The starting design is a 63-residue minibinder that lays its first helix across the helices and strands of its target, an AraC effector-binding domain-containing protein from Spirochaetia. All structures and effects on binding described here are computed, and none has been measured at the bench.

Target sequence: MEGLSDLELVERPGFSLVYIEARGPFETECPRAWKEFWESAGSLDRSHIQAVLALSRMDESRDGDDRFHYQAGVQMQSFPDPLPEPLKQRQAAGGRFARFVLQGPYENLAGAYPRAFQLVAERGLEIRDEFCLEIYLNDPTETPVSDLLTEILIPVN

Starting binder sequence: MSLVLYYFVRFFRQLLEKGDKEGLKELLEMLEKYPPKNNRDWEKFKPLVEDVIENFDDFKFFF

The two are predicted to dock like this:
């Protein structure tokens, strides 16, 4: 896959997450979650934002499209006080991940995930039933699309 | 449906929208190399991808 790094095994600590919750089809729910996030995030202390990321998993306790579970937001140095509505906050779990970095347009993420999962499988790694992390390493408003860097973290045992 | 299959379906949809036959062949190769066991949705998905690739070529020969 062009632009996708090799698999690197990493250990990540848990972190403070401030986010918008979304469930349903990726193409509609993820843009809506990000729009709502940025509309609500104006009072957050930007010097405390450590990462911008999305989290995804399948929630098999739900039916149909609602099984896709997505959280869009930021890792914070500490939780804000007060927390602006309608933002939620939680302590996100850390652990062991298979790490990849994609260089290029975000539209290439759709192909990057199947390749990443294949590489995880080729290494004999088991995927944990936890959120995958998608971390946006540089600012899309200031970065040419060919230079965008996106970190993909697949939780593994 | 697993998250893995969800992302494969998402990639499939993108490739269809772009009319990217070579990408569809690559996706089929990924599916063949590491198929999930005992997954009904997976068993339905792979033949669908195969059909799309096969019919894709037939339309090109007639246009």
């Amino acid at each position: 896959m062009e632009g996708l790094s090799d698999l690197e095994l990493v250990e990540r600590p848990g972190f403070s997450l401030v986010y918008i919750e979304a469930r349903g089809p990726f193409e509609t729910e993820c843009p809506r979650a990000w729009k709502e996030f940025w509309e609500s995030a104006g009072s957050l202390d930007r010097s405390h934002i450590q990462a911008v990321l999305a989290l995804s998993r399948m929630d098999e306790s739900r039916d149909g499209d609602d099984r896709f579970h997505y959280q869009a937001g930021v890792q914070m140095q500490s939780f804000p006080d007060p927390l602006p509505e309608p933002l939620k906050q939680r302590q996100a779990a850390g652990g062991r991940f298979a790490r990849f970095v994609l260089q290029g347009p975000y539209e290439n993420l759709a192909g990057a995930y199947p390749r990443a999962f294949q590489l995880v499988a080729e290494r004999g790694l088991e995927i944990r039933d936890e959120f995958c992390l998608e971390i946006y390493l540089n600012d899309p408003t200031e970065t040419p699309v060919s230079d965008l860097l996106t970190e993909i973290l697949i939780p593994v045992n | 449906m697993s998250l893995v299959l969800y992302y494969f379906v998402r990639f499939f949809r993108q490739l269809l929208e772009k009319g990217d036959k070579e990408g569809l062949k690559e996706l089929l190769e990924m599916l063949e190399k590491y198929p999930p066991k005992n997954n009904r949705d997976w068993e339905k998905f792979k033949p669908l991808v195969e059909d799309v690739i096969e019919n894709f070529d037939d339309f090109k020969f007639f246009f």

Near the binder's tip, Leu3 and Tyr6 lie against target Met58 and Phe68. Farther along, Tyr7, Phe8 and Phe11 meet the target helix bearing Tyr113, Pro114 and Phe117, while Gln14 and Lys18 reach target Glu107. Each variant is compared with the baseline, the best design so far, and residues belong to the binder unless assigned to the target.

What does Phe11Ile do in the first helix? This swap is expected to hurt badly. Phe11 rests on target Ala110, Gly111 and Pro114, whereas the variant cannot be placed reliably on the target. Isoleucine branches close to the backbone and may fit this patch poorly, despite being hydrophobic.

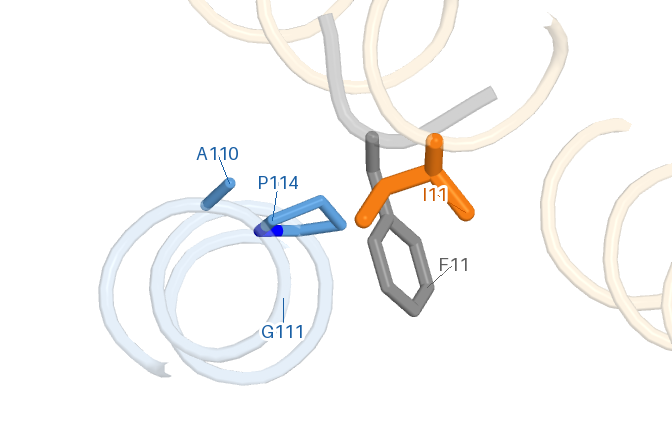
Phe11Ile beside target Ala110, Gly111 and Pro114, with the old side chain gray, the new one orange and target residues blue. Each close-up shows one of several predicted models, with close polar atoms joined by dashes; some don't hold up in repeat predictions, and the text doesn't count them.

How does Met1Glu + Tyr7Pro + Phe8Tyr + Gln14Arg fare? The prediction is that it hurts severely, leaving no dependable binding arrangement. In the baseline, Tyr7 hydrogen-bonds to target Ser56, Phe8 meets target Pro114, and Met1 and Gln14 anchor either end with hydrogen bonds. Proline tends to disrupt helices and is a natural suspect, though four simultaneous swaps prevent a verdict.

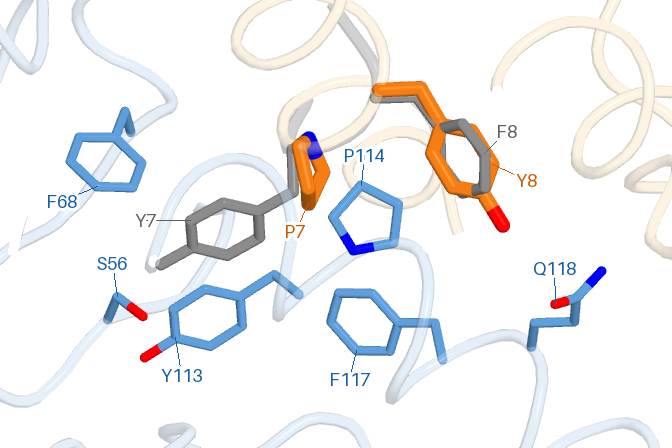
Tyr7Pro and Phe8Tyr, overlaid on the earlier pose, near target Ser56, Tyr113, Pro114 and Phe117.

What follows from Ser2Gly + Tyr6Leu + Arg10Lys? Binding is expected to suffer greatly, and the binder's placement becomes uncertain. Tyr6 normally lies against target Phe26, Met58 and Phe68 and hydrogen-bonds to the Phe26 backbone, which leucine's side chain cannot do. Lysine keeps the charge of Arg10 but may cover target Phe26 and Ala110 less well.

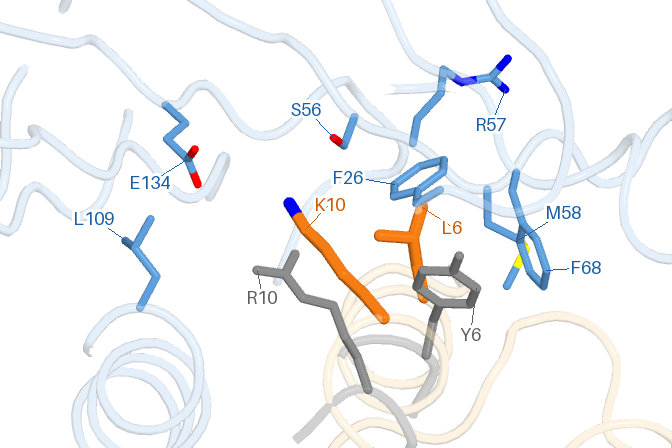
Tyr6Leu and Arg10Lys near target Phe26, Met58 and Phe68.

What about Met1Leu + Leu3Asn + Arg10Leu? These swaps are expected to hurt a great deal, with no convincing complex emerging. Leu3 sits among target Arg57, Met58, Phe68 and Cys132, a largely nonpolar spot that probably suits asparagine poorly. Shortening Arg10 could also contribute.

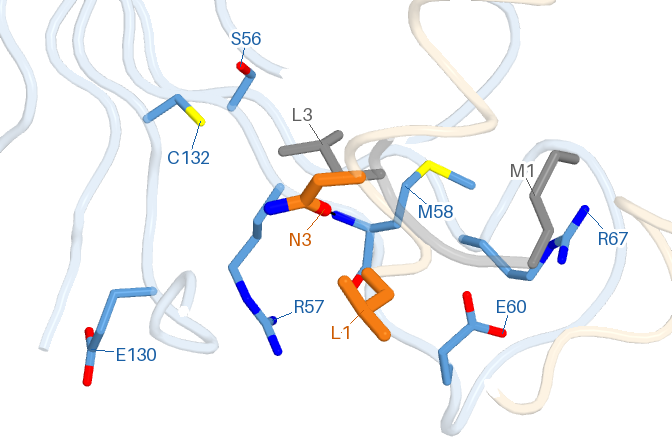
Leu3Asn and Met1Leu near target Arg57, Met58, Glu60 and Cys132.

Where does Leu3Ile + Tyr7Met + Arg13Lys + Lys33Ser lead? It is expected to help, and all four swaps enter the baseline. Lys13 forms a salt bridge with target Glu27, where arginine had no lasting contact, and Ser33 in the second helix hydrogen-bonds to target Gln118, which lysine only grazed. Ile3 keeps target Arg57 and Met58, while Met7 keeps target Tyr113 and Phe117 but gives up the bond to Ser56. The new polar links may explain the gain, though no swap is tested alone.

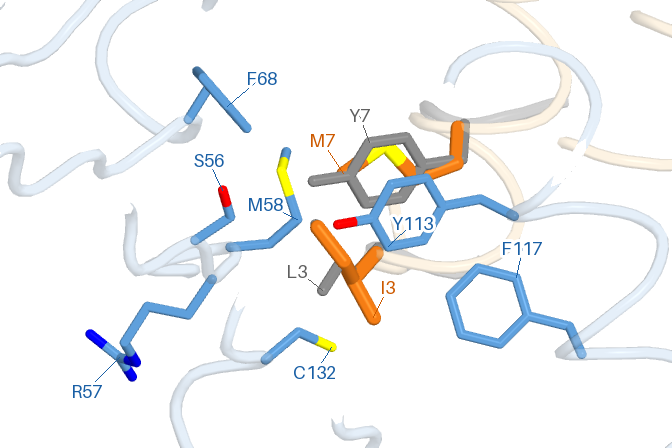
Leu3Ile and Tyr7Met among target Ser56, Arg57, Met58, Tyr113 and Phe117.

What is the effect of Ser2Thr, just before the first helix? It is expected to make little difference, so serine stays. Both residues merely brush target Met58 and Glu60, suggesting that there is room for one extra methyl group.

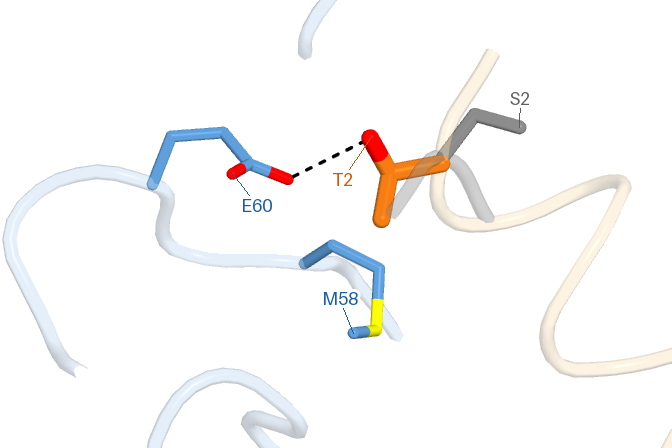
Ser2Thr beside target Met58 and Glu60.

How does Ile3Leu + Tyr6Asp + Phe8Leu + Arg10Leu compare? It is expected to hurt heavily, and the model finds no trustworthy placement. Leucine already served at position 3 in the starting design, so suspicion falls elsewhere. Aspartate puts a charge where Tyr6 met target Phe26, Met58 and Phe68, while the leucines at 8 and 10 offer less surface to target Pro114 and Phe26.

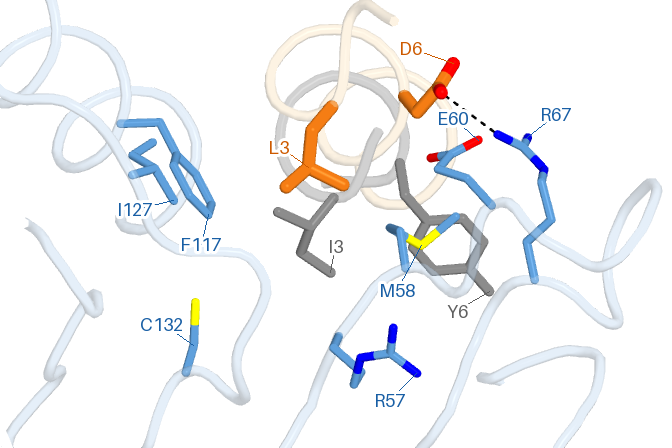
Tyr6Asp and Ile3Leu near target Arg57, Met58 and Phe117.

What does Ser2Gln bring? This one swap is expected to hurt sharply. Glutamine makes fuller contact with target Met58 and Glu60 than serine does, but Arg10 loses touch with target Ala110. A longer side chain at the tip may nudge the helix out of its preferred seat.

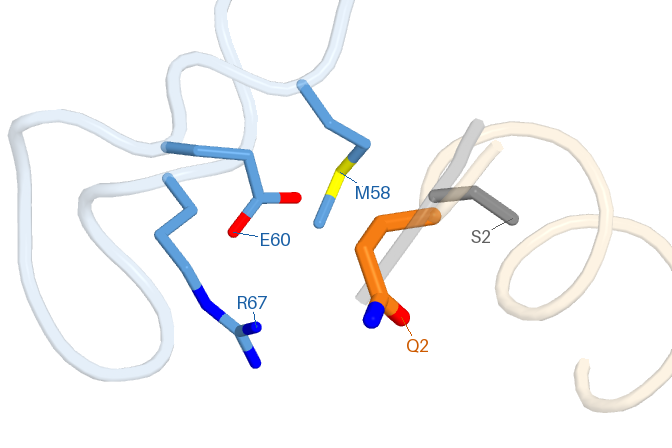
Ser2Gln near target Met58, Glu60 and Arg67.

What happens with Lys18Asp, late in the first helix? Predicted binding is essentially unchanged, and lysine is kept. The salt bridge to target Glu107 disappears, and aspartate finds no regular partner. This ion pair at the edge of the interface seems to contribute little, perhaps because water competes for both charges.

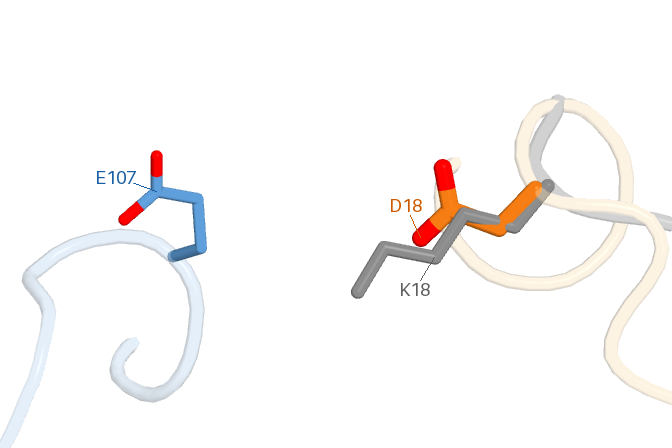
Lys18Asp beside target Glu107.

What comes of Phe11Ala + Phe12Leu + Leu15Tyr + Met30Ile? The set is expected neither to help nor to hurt, so the baseline stands. Ala11 retains only target Pro114, Tyr15 skims target Gly111, and position 12 stays off the interface. Ile30 extends from target Gln118 to Pro114 and Arg115, and Leu27 also reaches Pro114. Gains may offset losses here, and the ring at 11 is evidently not indispensable in this company.

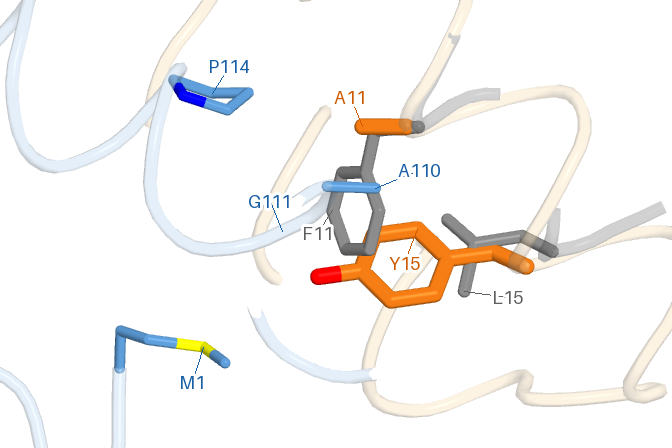
Phe11Ala and Leu15Tyr near target Ala110, Gly111 and Pro114.

How does Ile3Asn + Tyr6Ile + Arg10Phe + Gln14Tyr turn out? A large loss is predicted, with the binder's position left unresolved. The swaps make position 3 polar beside target Met58, remove the ring and hydroxyl of Tyr6, and put bulky rings where Arg10 and Gln14 meet target Ala110. The hydrogen bond from Gln14 to the backbone of target Glu107 is also at risk, so several causes are plausible.

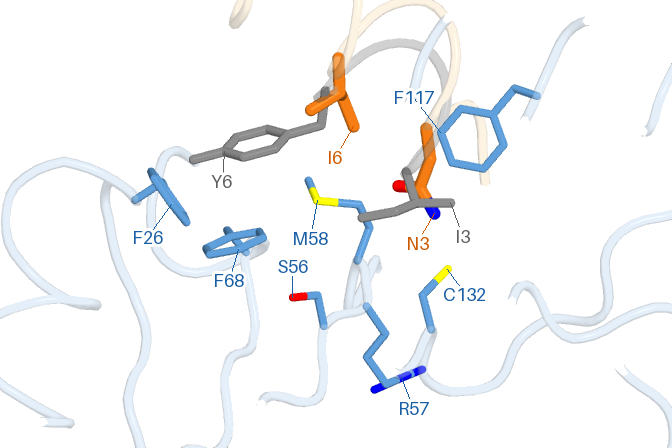
Tyr6Ile and Ile3Asn, overlaid on the earlier pose, near target Phe26, Arg57, Met58 and Phe68.

What does Ser2Ile do at the binder's tip? It is expected to hurt considerably. Like glutamine, isoleucine presses against target Met58 and Glu60 while Arg10 parts from target Ala110. Since threonine is tolerated and both a polar and a nonpolar larger residue are not, size is the likely problem.

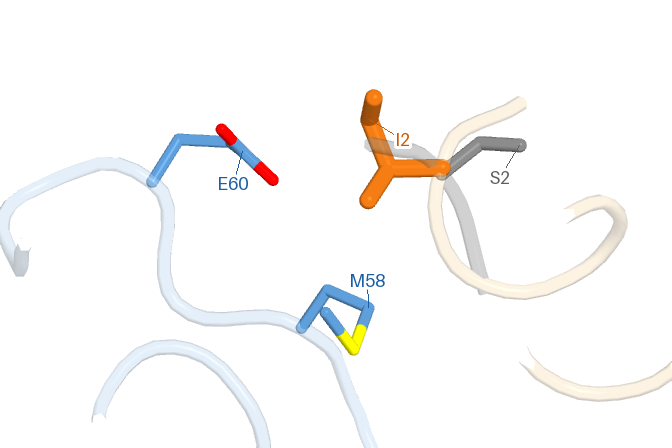
Ser2Ile beside target Met58 and Glu60.

What results from Met7Phe + Arg10Tyr + Phe11Glu + Lys18His? Together they are expected to do serious harm, and no reliable complex is modelled. Glutamate brings a charge to the nonpolar patch of target Ala110, Gly111 and Pro114, and tyrosine changes the shape facing target Phe26. The other two swaps look less suspect, since position 7 has held a ring before and the Lys18 salt bridge to target Glu107 appears dispensable.

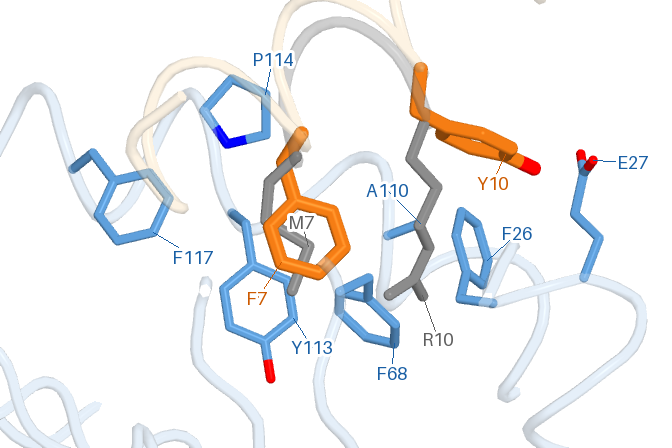
Met7Phe and Arg10Tyr near target Phe26, Ala110, Tyr113 and Phe117.

And Ile3Ala, early in the first helix? This swap is expected to hurt greatly. Alanine leaves target Arg57 and Met58, only grazing Phe117 and Ile127, and the binder shifts. Leu5, Tyr6 and Val9 find new contacts, but Tyr6 loses its bond to target Phe26, Phe8 leaves target Pro114, and Arg10 leaves target Ala110. A sizeable hydrophobic residue at 3 apparently holds the whole helix in register.

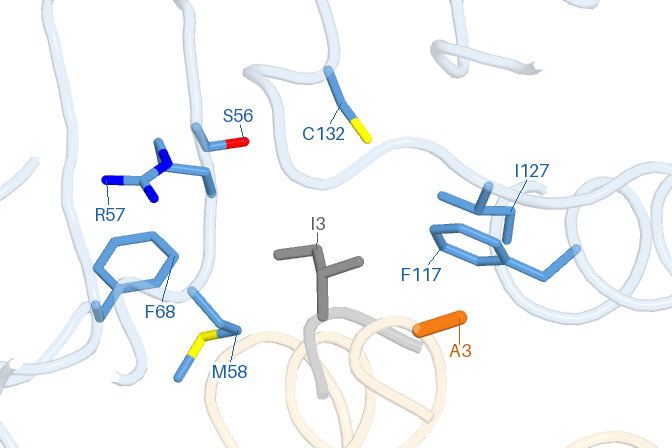
Ile3Ala among target Arg57, Met58, Phe117 and Ile127.

How does Phe8Lys fare in the middle of that helix? The model expects it to hurt severely and cannot dock the variant with confidence. Phe8 lies against target Pro114, and aromatic rings pair well with proline. A flexible, charged lysine is probably a poor substitute on that surface.

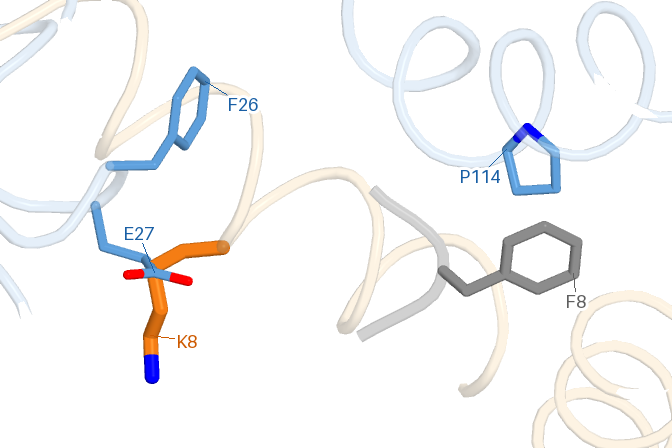
Phe8Lys, overlaid on the earlier pose, with target Phe26, Glu27 and Pro114.

What does Met30Ile do by itself in the second helix? It is expected to help, and it joins the baseline. Methionine contacts only target Gln118 at this stage, whereas isoleucine also reaches Pro114 and Arg115, and Phe8 picks up target Phe117. The compact, branched side chain seems to fit this helix face more snugly. Its benefit suggests that it masked a cost in the earlier variant containing Phe11Ala.

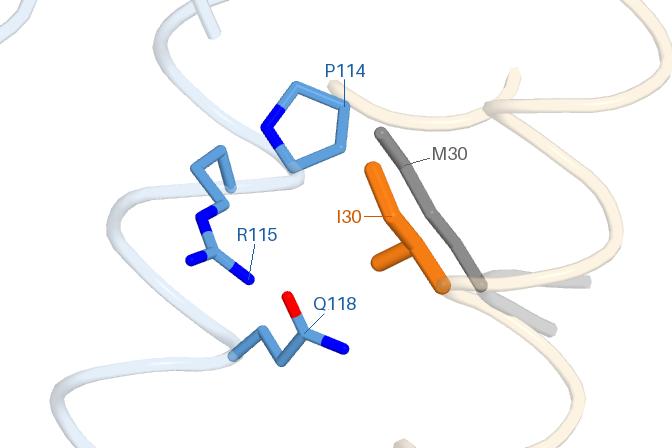
Met30Ile beside target Pro114, Arg115 and Gln118.

What is the effect of Val4Glu + Tyr34Leu + Lys46Met? This trio is expected to help and is carried forward. Glu4 keeps valine's contact with target Phe117 and adds Ile127, presumably through the nonpolar part of its side chain. In the loop after the second helix, Leu34 retains target Gln118 but gives up Phe117 and Ala121, while position 46 in the third helix stays clear of the target. Ile3 gains target Cys132 and Leu27 gains target Pro114, hinting at better overall seating that cannot be credited to one swap.

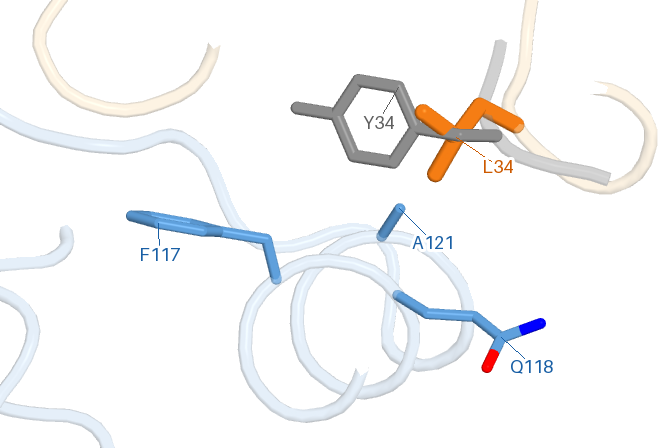
Tyr34Leu beside target Phe117, Gln118 and Ala121.

Where does Glu4Met + Tyr6Phe + Phe8Val + Ser33Leu lead? It is expected to hurt substantially, and the baseline is retained. Phe6 keeps tyrosine's neighbours but loses the hydrogen bond to the backbone of target Phe26, and Leu33 touches target Gln118 without serine's bond. Met4 loses target Ile127, Val8 loses target Phe117, and Ile3 loses target Phe68, although Leu34 gains target Phe117. The missing bonds and thinner packing may both matter.

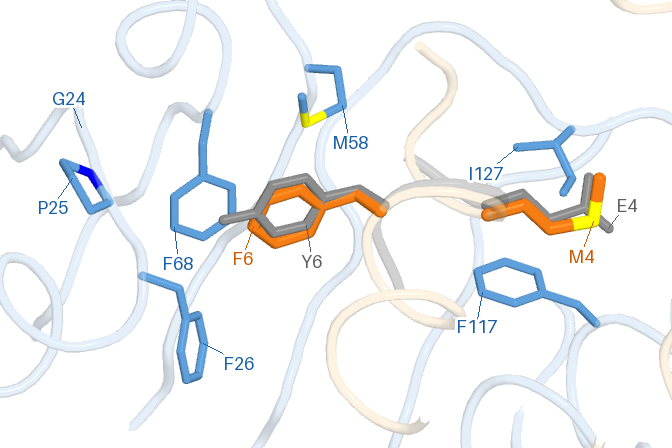
Tyr6Phe and Glu4Met near target Phe26, Met58, Phe68, Phe117 and Ile127.

The best design overall carries Leu3Ile + Val4Glu + Tyr7Met + Arg13Lys + Met30Ile + Lys33Ser + Tyr34Leu + Lys46Met. It is predicted to bind far better than the start, with a confidently modelled interface, although the Lys13 salt bridge is no longer among its contacts.

Final binder sequence: MSIELYMFVRFFKQLLEKGDKEGLKELLEILESLPPKNNRDWEKFMPLVEDVIENFDDFKFFF

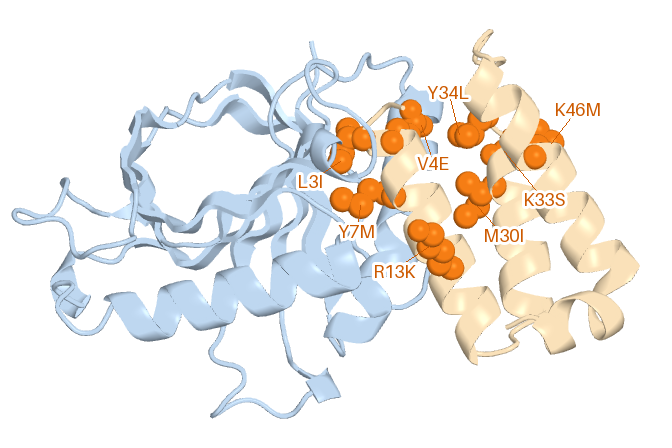
The final complex, with the target pale blue, the binder pale orange and side chains that differ from the start shown as orange spheres.

For this target, the predictions favor a first helix anchored by a sizeable hydrophobic residue at 3 against target Met58, with phenylalanines at 8 and 11 around target Pro114. They favor isoleucine at 30 on the same target helix, and a small serine or threonine at 2. Evidence from combined swaps also supports Tyr6 and Arg10 beside target Phe26, Glu4 and Met7 against target Phe117, and Ser33 bonding to target Gln118. The charge at 18 appears optional.

The predictions argue against enlarging position 2 beyond threonine, shrinking 3 to alanine, or placing lysine at 8 or isoleucine at 11. Every variant that replaces Tyr6 or Arg10 also does much worse, though always alongside other swaps. Extra contacts appear worthwhile only when the first helix keeps its seat.